# Minibinder mutations at a site on Wellingtonvirus dihydrofolate reductase

This site on Wellingtonvirus dihydrofolate reductase poses a mixed chemical problem. Aromatic and aliphatic side chains lie beside charged groups and exposed loop backbone, so a binder must cover nonpolar surface while leaving polar groups with partners or access to water. The starting design is a helical minibinder of 81 residues.

Target sequence: MKITVIAAVDNQWGLGKDNKLAWRLPRDFQWFKEQTMGKMVVMGRKTFESIGSKPLPNRRNWVITRDSRNVVPAQGTEYGVGIITKPDELLLIADSWKEKEVVIIGGAEVYEMFLEHADRILITHVDTEIEGGADAVFPQFDRNLYNQRSLLHVPADDKHAHDFTVVEYTKK

Starting binder: QDEKILSGKGVDLNLAMRLYSDNPYLQKLLEAIGSNSKDKFIEAAKEVKKDEKEGKEAIEHIIRIYKGDEKIVKILKSYLQ

Structure prediction before any mutation:
């Protein structure tokens, strides 16, 4: 079973700022879909609420939360969402279901929970800085302990206001 | 007090846009919200509601995302009728 962390960050490793759209990058959106489709995806409650409390289609959705009562899936979608309260419980579930890959899609607290378990970290580095600073940042880790491989570079164009580069980080 | 379309509730628009990349109606509404312009949001909602099936579903989805934002919800509900 492979554990993948996937995130997009600005030049300061900022994940985002509440109610602010810092970038719109269709090729990164396609990349995210390519990496998550058909797989188990894991998110925190705030991330789930930010997408309307409705599971992403064609992916096995799991929400990690301290209190399962705080997760209220959109009516009629309850069976499409797994809810857990402990990180190690999730790994056992994924193993028992023979998941080949588990993709951690955020937010910052969930990234921090799984970062040391990650077999690979996929970071979209957006060449910008979030105006006014980010509300959440990707957890610090010692990049010198990781092999770094550029998988994709997209220069700014008529559909992309910013250059971005997808980098794969794997433990040495 | 000018009714900004963005008030109070923390929504990660970068993440929402990324997660719903295949839904052009959600993309249009989220982008308009990100502009923090009431006029652009109203224009987007008018265009999206033209599709009584997928457009209506996208409006309902944004209402779920912003259910604690009475201003956004009030505007969007006027287009579901």

All structures and binding effects come from a computational assessment of the interface, with nothing measured. Each round mutates the baseline, meaning the best design so far, and is compared with it. Target residues are labelled as such, and all others belong to the binder.

## Round 1: N14M/H61Y

Predicted affinity falls with N14M/H61Y, and the baseline stands. In helix 1, Met14 adds contact with target Leu21 but loses Asn14's hydrogen bond to the target Ala22 backbone. In helix 4, Tyr61 bonds to target Lys54, whereas His61 bonds to the target Ile51 backbone. Either lost backbone bond could be responsible.

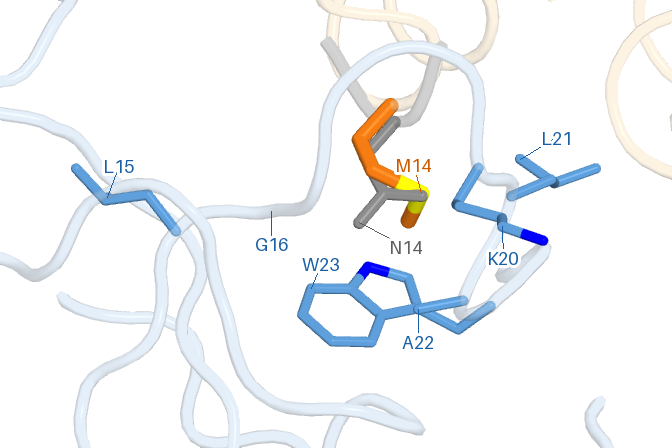
N14M near target Leu21, Ala22 and Trp23, with the old side chain gray, the new one orange and target residues blue. The close-ups each come from a single predicted structure, whose polar contacts are dashed; a bond that most other predictions lack is treated as absent in the text.

## Round 2: L6M

L6M leaves predicted affinity about the same and is not kept. Both side chains rest against target Asn19 from a binder loop, suggesting that these similarly sized nonpolar groups are interchangeable here.

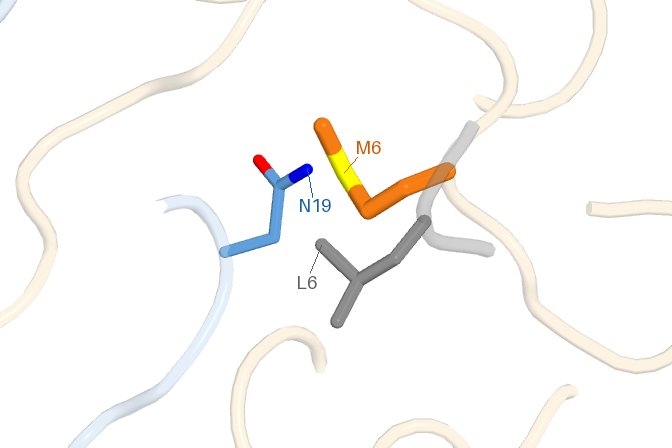
L6M beside target Asn19.

## Round 3: D22K

D22K is strongly disfavored by the calculation and is discarded. Asp22, in the loop after helix 1, forms a salt bridge with target Lys33. The variant cannot be placed reliably, but replacing that attraction with repulsion is a likely cause.

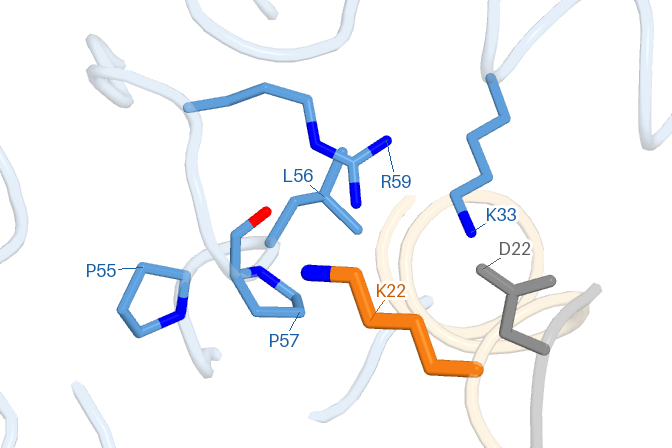
D22K overlaid on the baseline pose, near target Lys33, Leu56 and Arg59.

## Round 4: L13A

The L13A variant is expected to be a weaker binder and is dropped. Leu13 in helix 1 covers target Asn19, Lys20 and Leu21, while alanine reaches only the last. Lys9 also loses its backbone hydrogen bond to target Asn19. Reduced coverage of this target loop plausibly explains the decline.

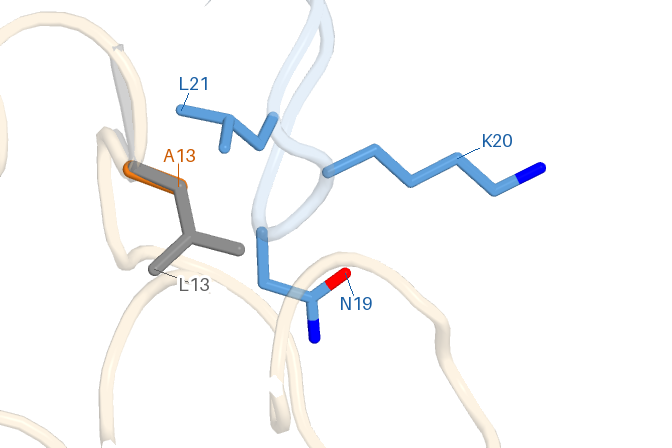
L13A beside target Asn19, Lys20 and Leu21.

## Round 5: K9A/N14D

K9A/N14D is computed to be unfavorable and is not adopted. Loop position 9 loses its backbone hydrogen bond to target Asn19. Asp14 keeps the bond to the target Ala22 backbone and adds one to that of target Trp23. Partly burying a charge may offset this gain, although the two mutations cannot be separated.

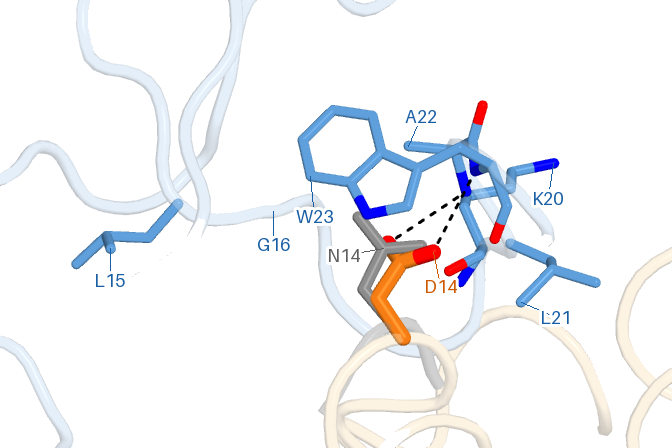
N14D near target Leu21, Ala22 and Trp23.

## Round 6: V11A/N14T

V11A/N14T is computed to be roughly neutral, so the baseline remains. Ala11 gives up valine's contact with target Ser50 but preserves the loop's main-chain hydrogen bonds to target Asn19. Thr14 still bonds to the target backbone at Ala22 and now also at Lys20. These preserved bonds may explain the tolerance.

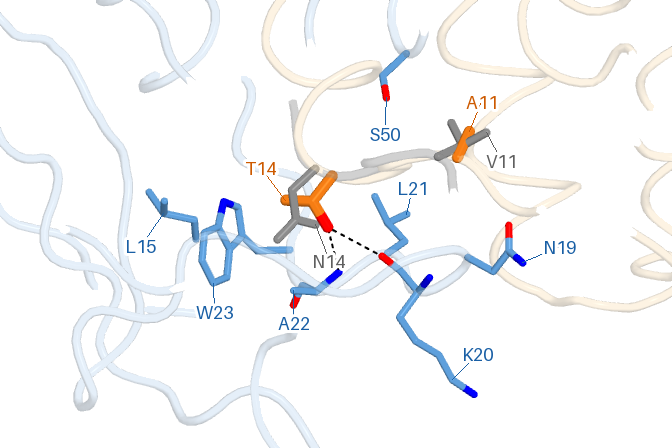
V11A/N14T with target Asn19, Lys20, Ala22 and Ser50.

## Round 7: M17I

Predicted affinity is essentially unchanged by M17I, which is not retained. From helix 1, isoleucine meets target Leu21, Arg24 and Phe29 just as methionine does, apparently supplying equivalent nonpolar cover.

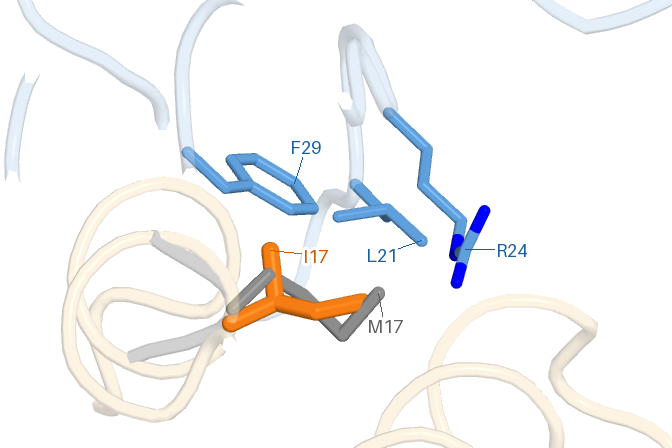
M17I among target Leu21, Arg24 and Phe29.

## Round 8: L6Y/Y66S

With L6Y/Y66S, predicted affinity falls sharply, and the pair is rejected. In the baseline, Leu6 lies against target Asn19, which Tyr66 in helix 4 only grazes. The variant has no dependable bound arrangement, and these modest contacts do not explain so large a loss.

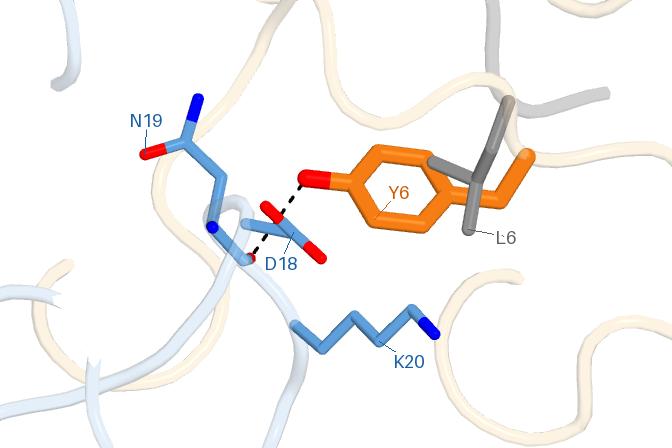
L6Y near target Asp18, Asn19 and Lys20.

## Round 9: Y20E/E31D

The calculation disfavors Y20E/E31D, leaving the baseline in place. Tyr20 in helix 1 contacts target Ile51 and Leu56 and hydrogen-bonds to the target backbone at Ile51 and Lys54, whereas Glu20 scarcely reaches the surface. In helix 2, the shorter Asp31 loses Glu31's salt bridge to target Arg24. Both losses may contribute.

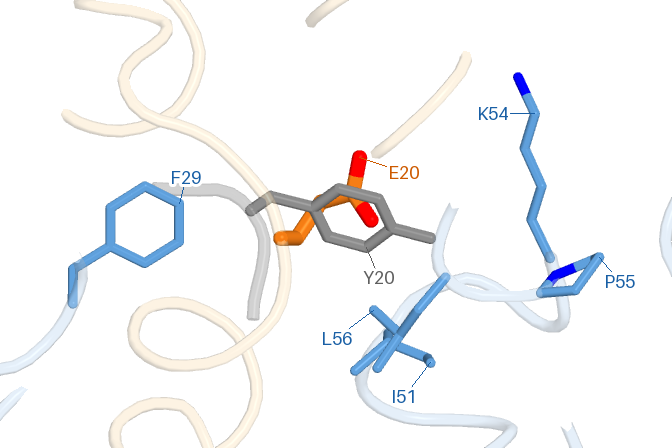
Y20E near target Ile51, Lys54 and Leu56.

## Round 10: M17Q/G34L

The M17Q/G34L variant is expected to be a much weaker binder and is set aside. Its placement is uncertain. Glutamine could suit the patch around target Leu21 and Phe29 less well than methionine, or leucine could crowd the spot where Gly34 in helix 2 skims target Leu21.

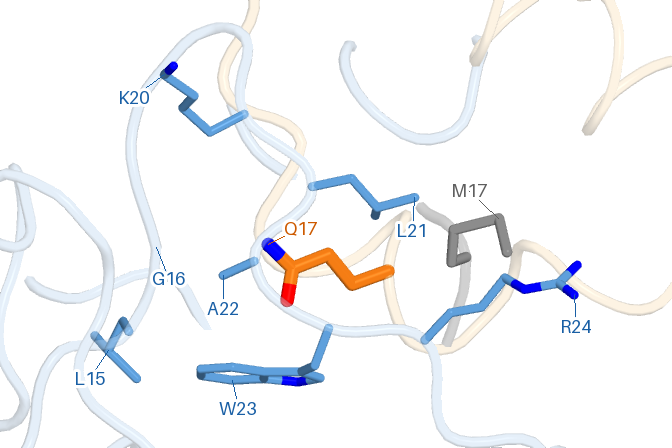
M17Q with target Leu21, Trp23 and Arg24.

## Round 11: N14Q/L19F

Predicted affinity rises with N14Q/L19F, which becomes the baseline. Gln14 hydrogen-bonds to the target backbone at Trp23 as well as Ala22, without adding charge. In helix 1, Phe19 keeps leucine's contacts with target Phe32, Ile51 and Leu56 and extends to target Thr47 and Ile105. The ring probably fills this largely hydrophobic pocket more completely, but neither mutation can be credited alone.

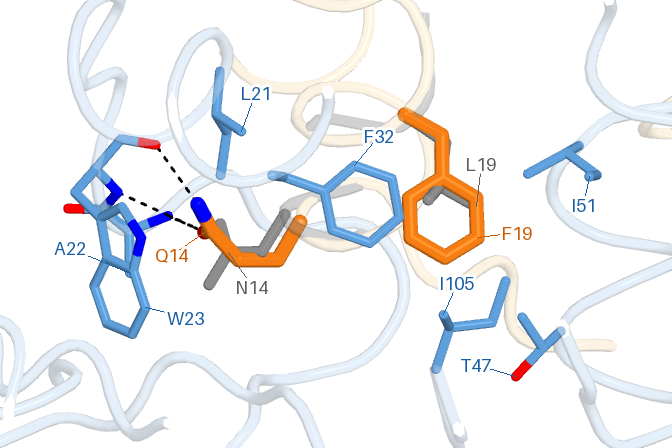
N14Q/L19F with target Ala22, Trp23, Phe32, Thr47, Ile51 and Ile105.

## Round 12: L13F/R64K

L13F/R64K is computed to be highly unfavorable and is dropped. Phe13 adds target Leu21 to leucine's current partners, target Asn19 and Lys20. In helix 4, Lys64 loses arginine's contact with target Gly52 while staying near the like-charged target Lys54, and Ile65 leaves target Ser50. A looser helix 4 or an awkwardly fitting ring might be involved.

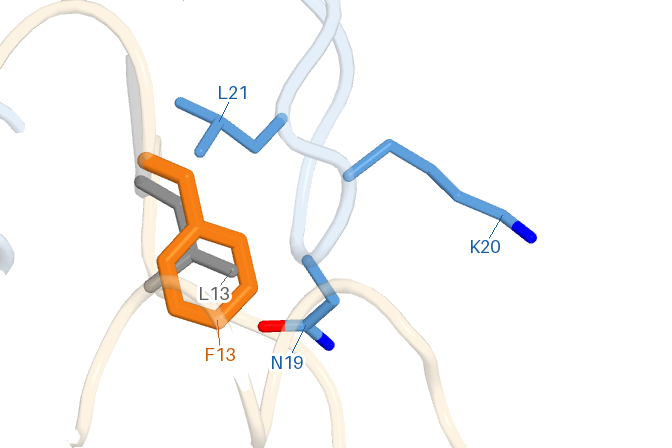
L13F beside target Asn19, Lys20 and Leu21.

## Round 13: K9T/Y66R

Predicted affinity falls steeply for K9T/Y66R, and neither mutation is kept. Both positions only brush target Asn19 before and after. Val11 loses a backbone hydrogen bond to that residue, but the contacts hardly account for the size of the effect.

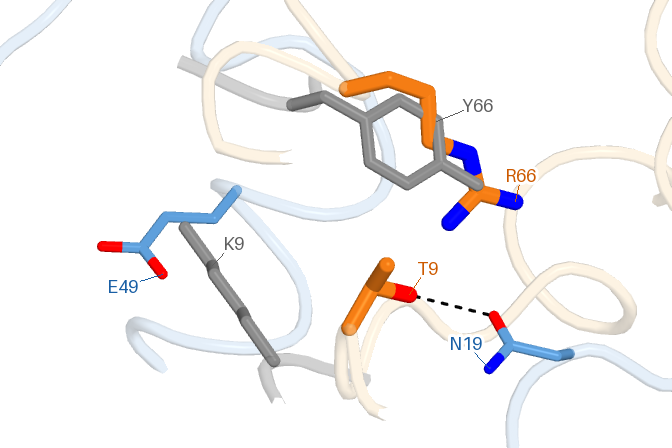
K9T/Y66R near target Asn19 and Glu49.

## Round 14: S21G

S21G is favored by the calculation and is carried forward. Removing this side chain just after helix 1 reduces contact with target Phe29, while Arg64 gains a hydrogen bond to the target Gly52 backbone. Glycine's conformational freedom may let the binder settle more comfortably.

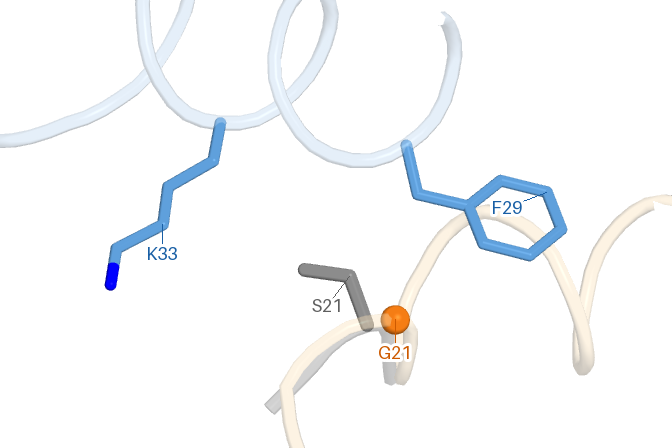
S21G near target Phe29 and Lys33.

## Round 15: A16L/E31R

The A16L/E31R variant is expected to be a stronger binder and replaces the baseline. Leu16 in helix 1 rests on target Ile51, which alanine hardly reaches. Glu31 has only marginal contact with target Arg24 by this stage, so no salt bridge is sacrificed, and Arg31 lies against that residue despite their like charges. Added packing from either mutation may outweigh the hydrogen bonds lost between Asp12 and target Ser50 and between Tyr20 and target Ile51.

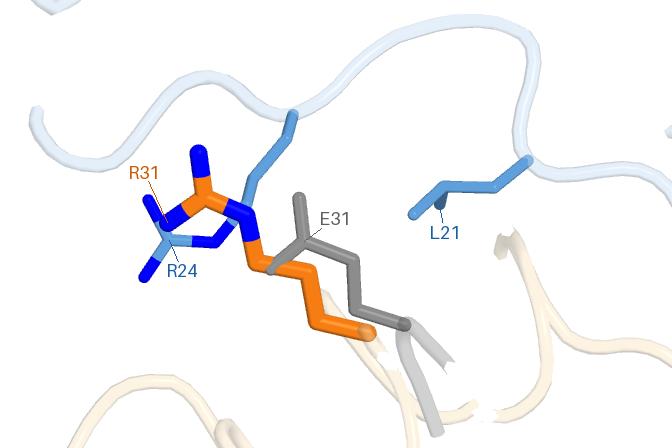
E31R beside target Leu21 and Arg24.

## Round 16: G10T

G10T lowers predicted affinity and is not adopted. Threonine makes fuller contact with target Asp18 than the loop glycine does, but packing is lost between Arg18 and target Phe29 and between Asp22 and target Lys33. A branched residue may constrain the loop and shift the binder.

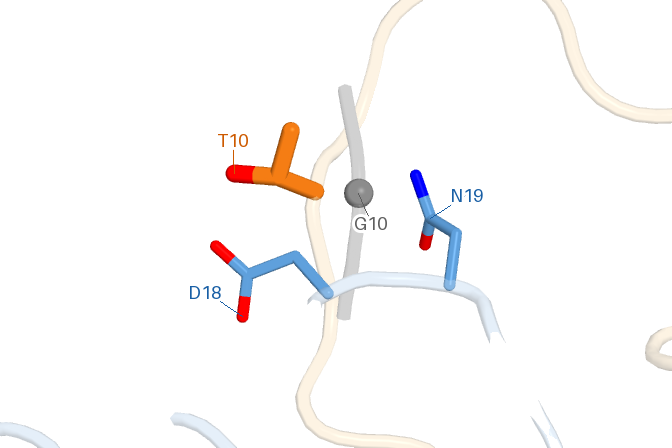
G10T near target Asp18 and Asn19.

## Round 17: L16F/R31A

The calculation strongly disfavors L16F/R31A, and the baseline holds. Phe16 contacts target Ile51 as leucine does, gaining no partner, while Ala31 largely withdraws from target Arg24. Arg18 and Asp22 again lose packing on target Phe29 and Lys33, respectively. Excess bulk at position 16, lost reach at position 31, or both could be responsible.

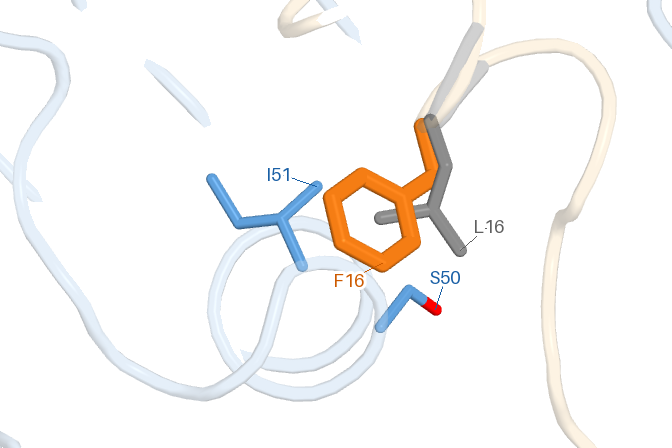
L16F beside target Ser50 and Ile51.

## The design carrying N14Q/A16L/L19F/S21G/E31R

The best design overall comes from round 15 and combines N14Q/A16L/L19F/S21G/E31R. It is expected to be a much stronger binder than the starting design, and its interface is modelled with confidence.

Final binder: QDEKILSGKGVDLQLLMRFYGDNPYLQKLLRAIGSNSKDKFIEAAKEVKKDEKEGKEAIEHIIRIYKGDEKIVKILKSYLQ

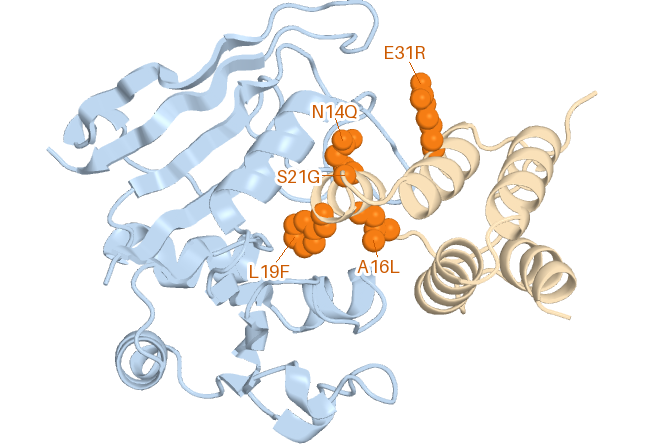
The whole final complex, with the target pale blue, the binder pale orange and side chains that differ from the start as orange spheres.

## What this target wants from a binder

The predictions favor an interface centered on helix 1, with nonpolar side chains matched to the available space. These are Phe19 in the pocket lined by target Phe32, Ile51 and Ile105, leucines at positions 13 and 16, methionine or isoleucine at 17, and the Tyr20 ring against target Ile51 and Leu56. Glycine is preferred to serine at position 21.

The favored polar contacts are a neutral Gln14 bonding to the target backbone, an acidic residue at 22 facing target Lys33, and the main chain at 11 pairing with target Asn19. Arg18 forms a salt bridge with target Asp28 and a hydrogen bond with target Thr124, though no round tests it. A long side chain at 31 appears to suit target Arg24.

The predictions argue against lysine at 22, alanine at 13 and threonine at 10. Phenylalanine at 13 or 16, glutamate at 20 and replacement of Tyr66 also warrant caution, but those warnings, like the preferences at 14, 16, 19 and 31, rest on paired mutations.